# Side-chain swaps in an antibody Fv against ribosomal protein S6

The binder covered a face of β-strands and their adjoining loops on 30S ribosomal protein S6 from Phascolarctobacterium. This surface mixed aliphatic and aromatic side chains with charged ones.

Target sequence: MRKEYEMVFIVKPIEKKQFEVAIQKIENIITDNGDDIKVTERWGKKHIAYQINGFNEGLFAFIIFQAEDKTVKNLEKMINHTDEIIQNMIIRKEMESSKQLYRLK

Starting Fv: VH: EVQLVESGGGLVKPGGSLRLSCAASGYNFSYYFMHWVRQAPGKGLEWIGYILPKLGLIHYNEKFKTRFTISVDKAKNSAYLQMNSLRAEDTAVYYCTRARLHRHPLDYWGQGTLVTVSS VL: DIQMTQSPSSLSASVGDRVTITCRASEDIENYLAWYQQKPGKVPKLLIYDASKLRTGVPSRFSGTGSGTDYTLTISSLQPEDVATYFCQQYISEPFTFGQGTKLEIK

The two are predicted to dock like this:
Amino acid sequence: MRKEYEMVFIVKPIEKKQFEVAIQKIENIITDNGDDIKVTERWGKKHIAYQINGFNEGLFAFIIFQAEDKTVKNLEKMINHTDEIIQNMIIRKEMESSKQLYRLK
Amino acid sequence: EVQLVESGGGLVKPGGSLRLSCAASGYNFSYYFMHWVRQAPGKGLEWIGYILPKLGLIHYNEKFKTRFTISVDKAKNSAYLQMNSLRAEDTAVYYCTRARLHRHPLDYWGQGTLVTVSS
Amino acid sequence: DIQMTQSPSSLSASVGDRVTITCRASEDIENYLAWYQQKPGKVPKLLIYDASKLRTGVPSRFSGTGSGTDYTLTISSLQPEDVATYFCQQYISEPFTFGQGTKLEIK
């Protein structure tokens, strides 16, 4: 069953090309499973309040997608093997019309 | 239930410093943006900045960037506003308030804590 | 910075009246607009988000419309408990900014 997810991730602020490659990798995993991307937003370079892997800035992106839970597991596996992605956060929406509940990873 | 409680306000002389606290409960603190917003007596609302604790994403209104610092203690589910070099114009009620994510409304507000900067 | 301008600054109306408050942004904010109610001596409370979506628990007499730079909050039939100051706020880009507020009173 497909659910709606929201994802934020941070790419090392070294090369702009790495940012676009990372976004494409994530989008490909979603679409290769036949799932649906609703929104992709590039937030650009932002400050990080405490260093992550020695960086105090990062390139931030936000994606809304509908996918099966296995797609989220595949994203997590890919992120764990991608040095350019220094942090991420994936939130699942609860499908209730009058309330939005996030399931946190 | 979501609850935000500010503390640490009080009377301080110009040039002084003060640290405000915001204790959060009833939700997963690290996964939501925490904002600071202030309201001078009889005036409107002014956005100070935000932090997303999980990712460390932080942004300040340029007006406050050199004097105010936002931080969190994730173990205590708390956010802080360190205010330095205070001026009379900083007299206001200071609110912490939550947003689900970036480009989301401020859905829960604390009760506010009053800061008075006066001789 | 995106400036938010509310109109009117204050108004006085009778119970049962239809009330409208407008908010103009200095540039397109793509419906990333919220309305907050602040009753006297109380904290702000979210009423409307994304220009037109009513927060759960907010009375249906409140509604929001608009797009681009021009947005409107409407109270279809004013009630005594609606005495408050109303603020609009954009959240499309930092710094997030509020309108100066509209003080609503009952005659």

Residues are numbered sequentially along each chain, without an antibody numbering scheme. All structures and effects on binding came from computational prediction, not from experiment. Each variant was made from the best design so far, called the reference.

## Heavy-chain L57Q

Heavy-chain L57, in CDR-H2, lay against target W43, K46 and F60. With glutamine there, predicted binding moved sharply downward. No reliable pose emerged, but a polar amide probably suited this largely aromatic patch poorly.

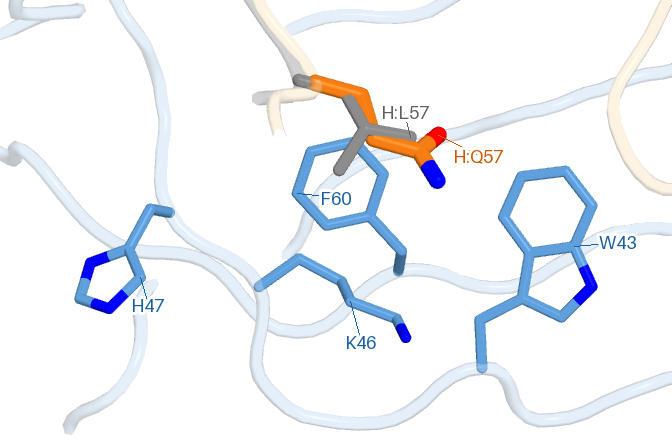
Heavy-chain L57Q, with the old side chain gray, the new one orange, and target W43, K46, H47 and F60 blue. The close-ups each come from a single predicted structure, whose polar contacts are dashed; a bond that most other predictions lack is treated as absent in the text.

## Heavy-chain G56D and L57V, light-chain E94Q

Heavy-chain G56 shared a backbone hydrogen bond with target A49, heavy-chain L57 covered the aromatic patch, and light-chain E94 formed a salt bridge with target K46. This variant's predicted engagement faded greatly, leaving no dependable pose. Aspartate may have crowded the close backbone approach that glycine allowed, although no swap was isolated.

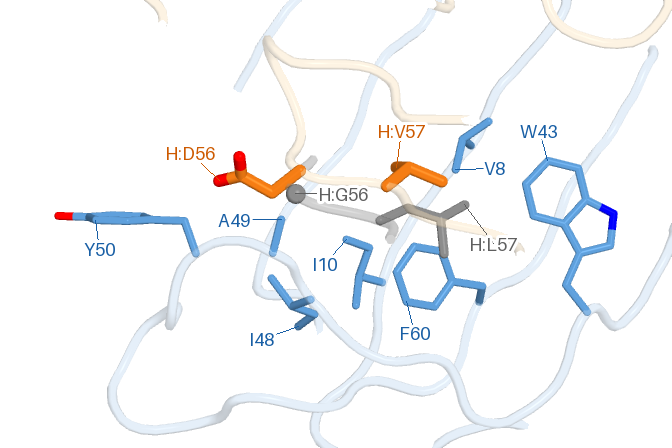
Heavy-chain L57V and G56D near target W43, A49, Y50 and F60.

## Heavy-chain L101I

Heavy-chain L101, in CDR-H3, touched target E6, F62 and I91. Upon the swap, the complex was predicted to form more readily, and this variant became the reference. Isoleucine met target V8 and F62, suggesting that its earlier branch point suited the hydrophobic strand surface in this setting.

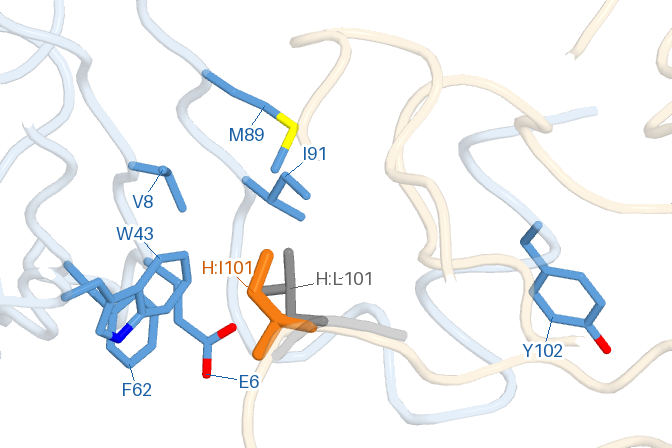
Heavy-chain L101I among target E6, V8, F62 and I91.

## Heavy-chain Y31N, L52P and G56N

Heavy-chain Y31 rested on target M89 and I91, heavy-chain L52 also met M89, and heavy-chain G56 bonded to target A49. The predicted advantage went to the reference by a wide margin. The variant could not be placed with confidence; lost hydrophobic cover or a distorted CDR-H2 could have been responsible.

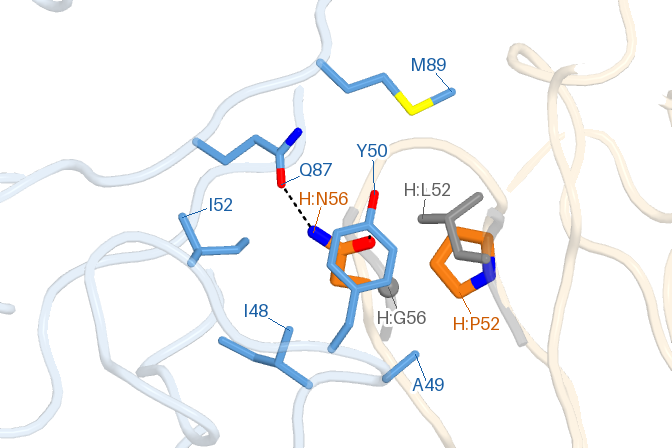
Heavy-chain G56N and L52P near target A49, Y50 and M89.

## Heavy-chain G26L and L55Q

Heavy-chain G26 had no lasting target contact, whereas L55 nestled among target V8, I10, F60, Q87, N88 and M89. The direction of predicted binding was downward. The new leucine stayed unengaged, while glutamine hydrogen-bonded to the backbone of target V8 but lost F60 and N88. That bond perhaps failed to repay the cost of burying an amide.

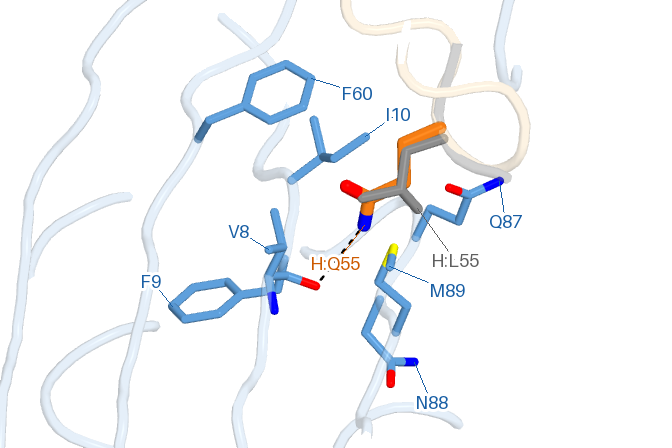
Heavy-chain L55Q among target V8, I10, F60 and M89.

## Heavy-chain Y31K, K54L and H102V

Heavy-chain Y31 and K54 both touched target M89, the tyrosine also reached target I91, and heavy-chain H102 leaned on target W43. Modelled engagement weakened in this variant. Leucine kept M89, the new lysine only grazed its partners, and valine added target F62 and a backbone bond to E6. The pose shifted and heavy-chain L55 and L57 lost contacts, which may have outweighed those gains.

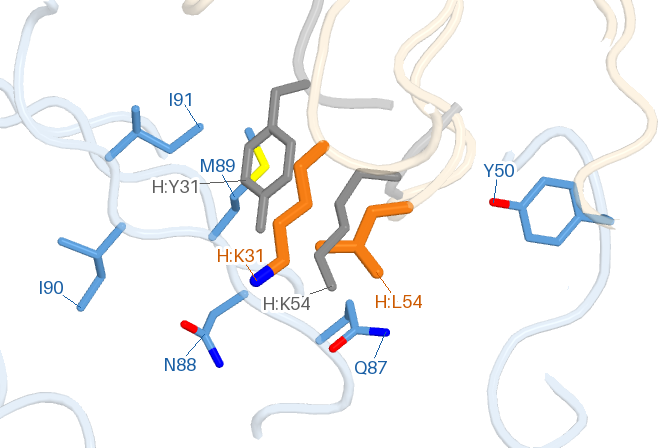
Heavy-chain K54L and Y31K beside target Q87, M89 and I91.

## Heavy-chain N28I and L55S

Heavy-chain N28 brushed target L104, and heavy-chain L55 filled the patch around target V8 and I10. After these swaps, the complex was expected to form less readily. In a shifted pose, isoleucine found no steady partner and serine retained only target F60. Serine was probably too small and polar to replace leucine.

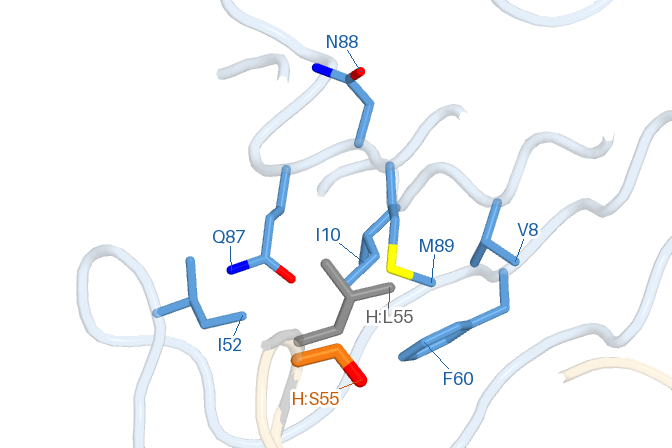
Heavy-chain L55S with target V8, I10, F60 and M89.

## Heavy-chain K54V and H102T

Heavy-chain K54 and H102 contacted target M89 and W43, respectively. Against this variant, the reference held the predicted advantage. Valine preserved the M89 contact, but threonine left W43 and only skimmed target E6 and F62. Uncovering the tryptophan may have mattered, as may the separation of heavy-chain L52 from target M89.

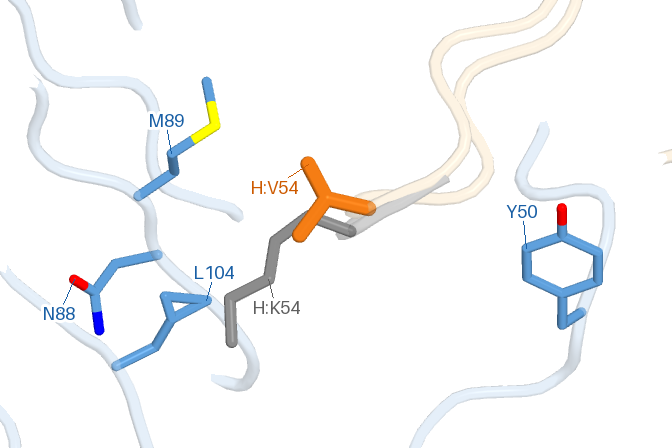
Heavy-chain K54V near target Y50, N88 and M89.

## Heavy-chain Y32V and L55F

Heavy-chain Y32 hydrogen-bonded to target Q100, while heavy-chain L55 occupied the patch around target V8. Computed binding went down. Valine lost the bond, and phenylalanine kept most of leucine's partners, but the pose moved and heavy-chain I58 lost its backbone pairing with target H47. The larger ring may have displaced CDR-H2.

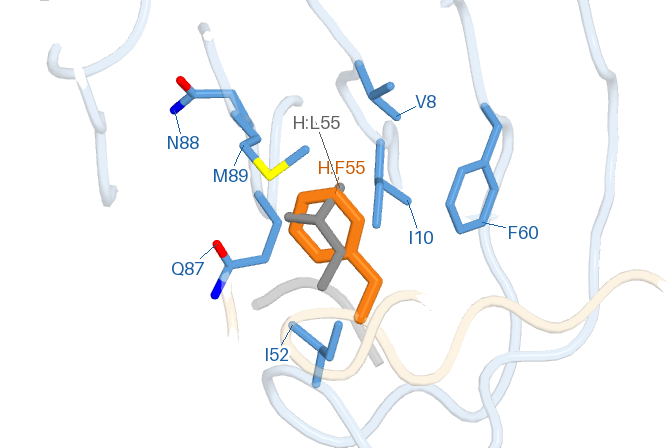
Heavy-chain L55F among target V8, I10, Q87 and M89.

## Heavy-chain Y32K

This swap replaced the heavy-chain tyrosine bonded to target Q100. Predicted engagement remained about steady, and the reference was kept. Lysine made no persistent target contact, so the hydrogen bond appeared dispensable. By inference, L55F was the likelier burden in the preceding variant.

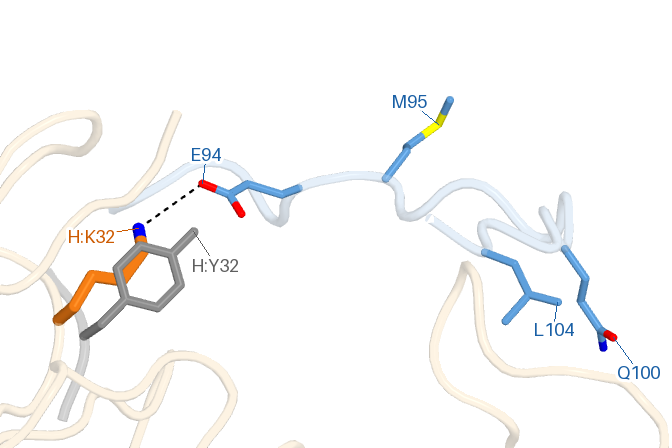
Heavy-chain Y32K near target M95, Q100 and L104.

## Heavy-chain I58L

Heavy-chain I58 paired its backbone with target H47 and lay against H47 and A49. With leucine, the complex was predicted to form less readily. The same contacts persisted, so they did not explain the difference.

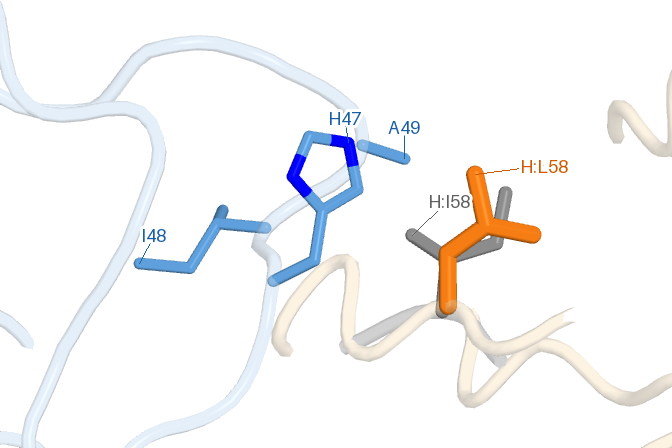
Heavy-chain I58L beside target H47, I48 and A49.

## Heavy-chain P53Y and H102V

Heavy-chain P53 scarcely reached target Y50, and heavy-chain H102 rested on target W43. The predicted advantage went to the variant, which became the reference. Tyrosine packed against target Y50, valine spanned target W43 and F62, and heavy-chain K54 gained a backbone hydrogen bond to target Q87. Fuller coverage of the aromatic residues plausibly helped, though neither swap could be credited alone.

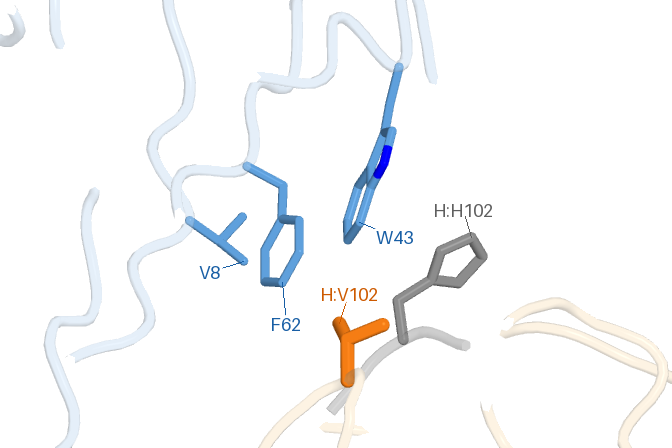
Heavy-chain H102V with target V8, W43 and F62.

## Heavy-chain Y53P and K54L

Heavy-chain Y53 lay on target Y50, while heavy-chain K54 touched target Q87 and M89 and bonded to Q87 through its backbone. Predicted binding fell steeply. Proline made a backbone bond to Y50, and leucine met target M89 and L104 but lost Q87. Heavy-chain I51 and V72 also lost interactions with target Y50, suggesting a wider loosening around that loop.

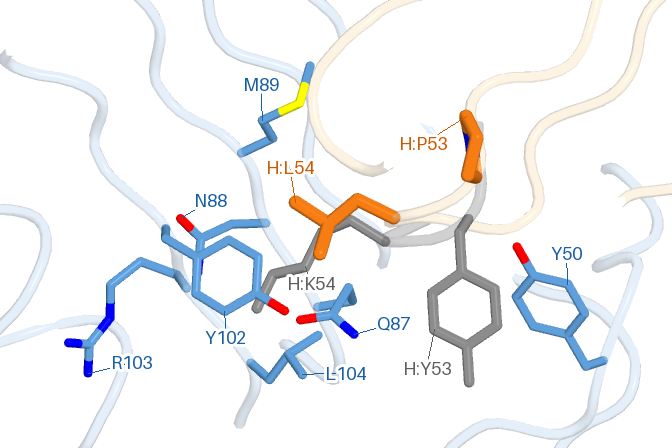
Heavy-chain K54L and Y53P near target Y50, Q87, M89 and L104.

## Heavy-chain L57F

In this reference, heavy-chain L57 touched target F60. The L57F variant's predicted engagement dropped greatly. Phenylalanine reached target W43 and K46 as well as F60, yet heavy-chain I51 and V72 again lost interactions with target Y50. Its bulk may have unseated the surrounding loop. Together with L57Q, this suggested a need for both leucine's size and its hydrophobicity.

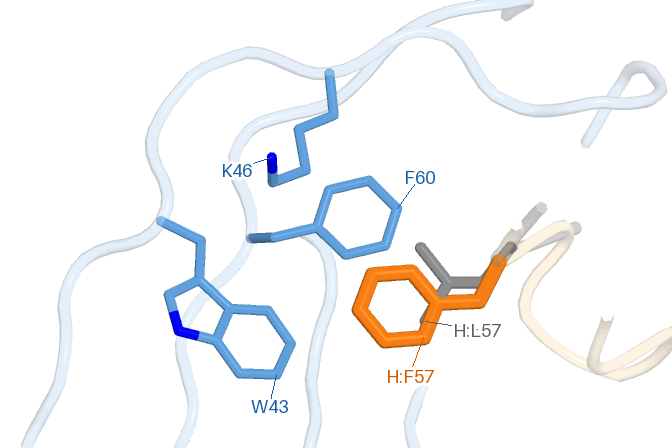
Heavy-chain L57F against target W43, K46 and F60.

## Heavy-chain Y31K and I101L, light-chain E94F

Heavy-chain Y31 touched target M89, heavy-chain I101 met target E6, M89 and I91, and light-chain E94 now lacked a steady partner. Upon these swaps, the complex was predicted to form more readily, and all were carried into the new reference.

The restored leucine contacted target E6, I91 and K93, while lysine and phenylalanine merely brushed target M89 and W43, respectively. The pose shifted, bringing heavy-chain F33 onto target M89 and heavy-chain L57 back onto target W43 and K46. The gain may have come from this reseating, and it did not establish that leucine itself surpassed isoleucine.

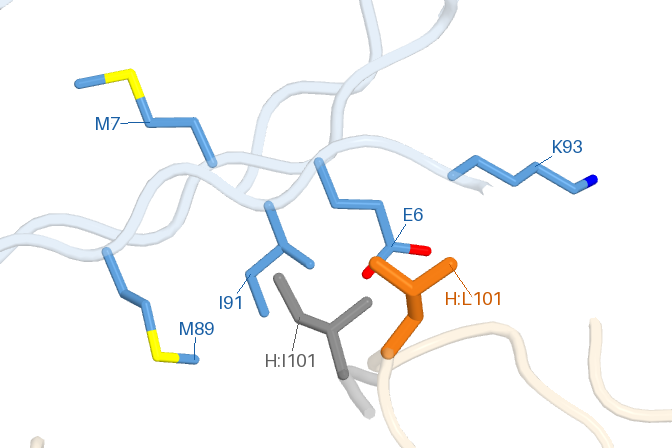
Heavy-chain I101L among target E6, M89, I91 and K93.

## Heavy-chain L101V and R103E, light-chain Y49M

Heavy-chain L101 lay against target E6, I91 and K93. Heavy-chain R103 formed a salt bridge with target E41, made a backbone bond to E6, and touched F62 and I64. Light-chain Y49 covered target M95. The predicted comparison strongly favored the reference.

In an altered pose, valine met target M89 and I91, while glutamate and methionine had no stable target contacts. Reversing the charge facing target E41 was a plausible cause, although the other swaps may have contributed.

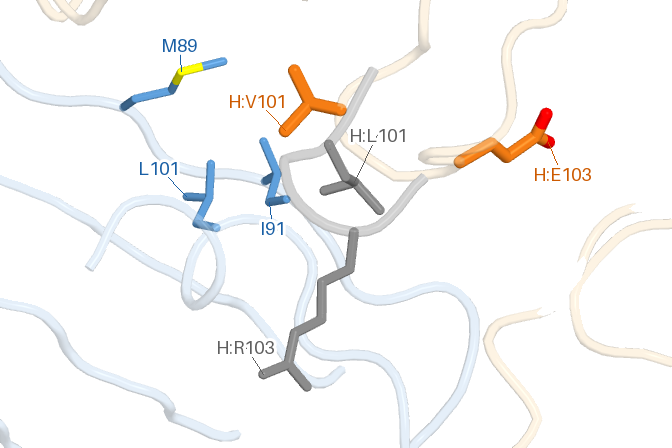
Heavy-chain L101V and R103E, with the old binder laid onto the new pose, near target M89, I91 and L101.

## The resulting design

The best design carried heavy-chain Y31K, P53Y and H102V with light-chain E94F, and heavy-chain position 101 had returned to leucine. Its predicted binding was far better than that of the starting Fv, and its interface was modelled with confidence.

Final Fv: VH: EVQLVESGGGLVKPGGSLRLSCAASGYNFSKYFMHWVRQAPGKGLEWIGYILYKLGLIHYNEKFKTRFTISVDKAKNSAYLQMNSLRAEDTAVYYCTRARLVRHPLDYWGQGTLVTVSS VL: DIQMTQSPSSLSASVGDRVTITCRASEDIENYLAWYQQKPGKVPKLLIYDASKLRTGVPSRFSGTGSGTDYTLTISSLQPEDVATYFCQQYISFPFTFGQGTKLEIK

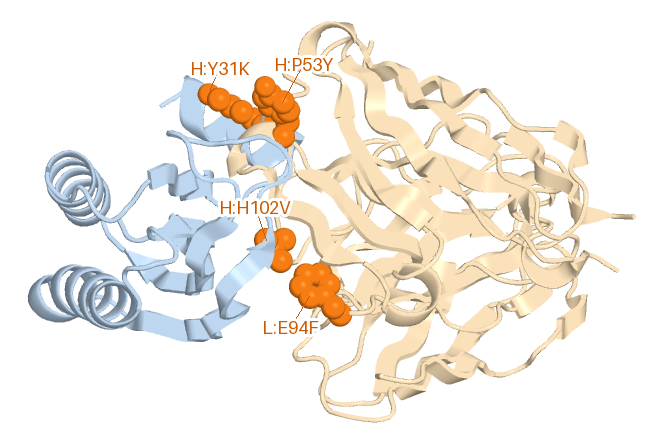
The whole final complex, with the target pale blue, the binder pale orange, and side chains that differ from the start as orange spheres.

## What the predictions favored

The predictions favored an interface carried by CDR-H2 and CDR-H3. In CDR-H2, they preferred leucine at heavy-chain 55, over target V8, I10 and M89, and at heavy-chain 57, over target W43, K46 and F60. Heavy-chain G56 and I58 supplied backbone hydrogen bonds, and even leucine was a poorer substitute at 58. Heavy-chain Y53 against target Y50, with heavy-chain K54 retained, was supported only by combined swaps.

In CDR-H3, the favored pattern was leucine or isoleucine at heavy-chain 101, valine at 102 against target W43 and F62, and arginine at 103 facing target E41. Tyrosine appeared dispensable at heavy-chain 31 and 32, as did the acid at light-chain 94.

The predictions argued against polar or aromatic replacements at heavy-chain 55 and 57, replacement of heavy-chain G56, and an acid facing target E41. Of these cautions, only the one at position 57 rested on single swaps.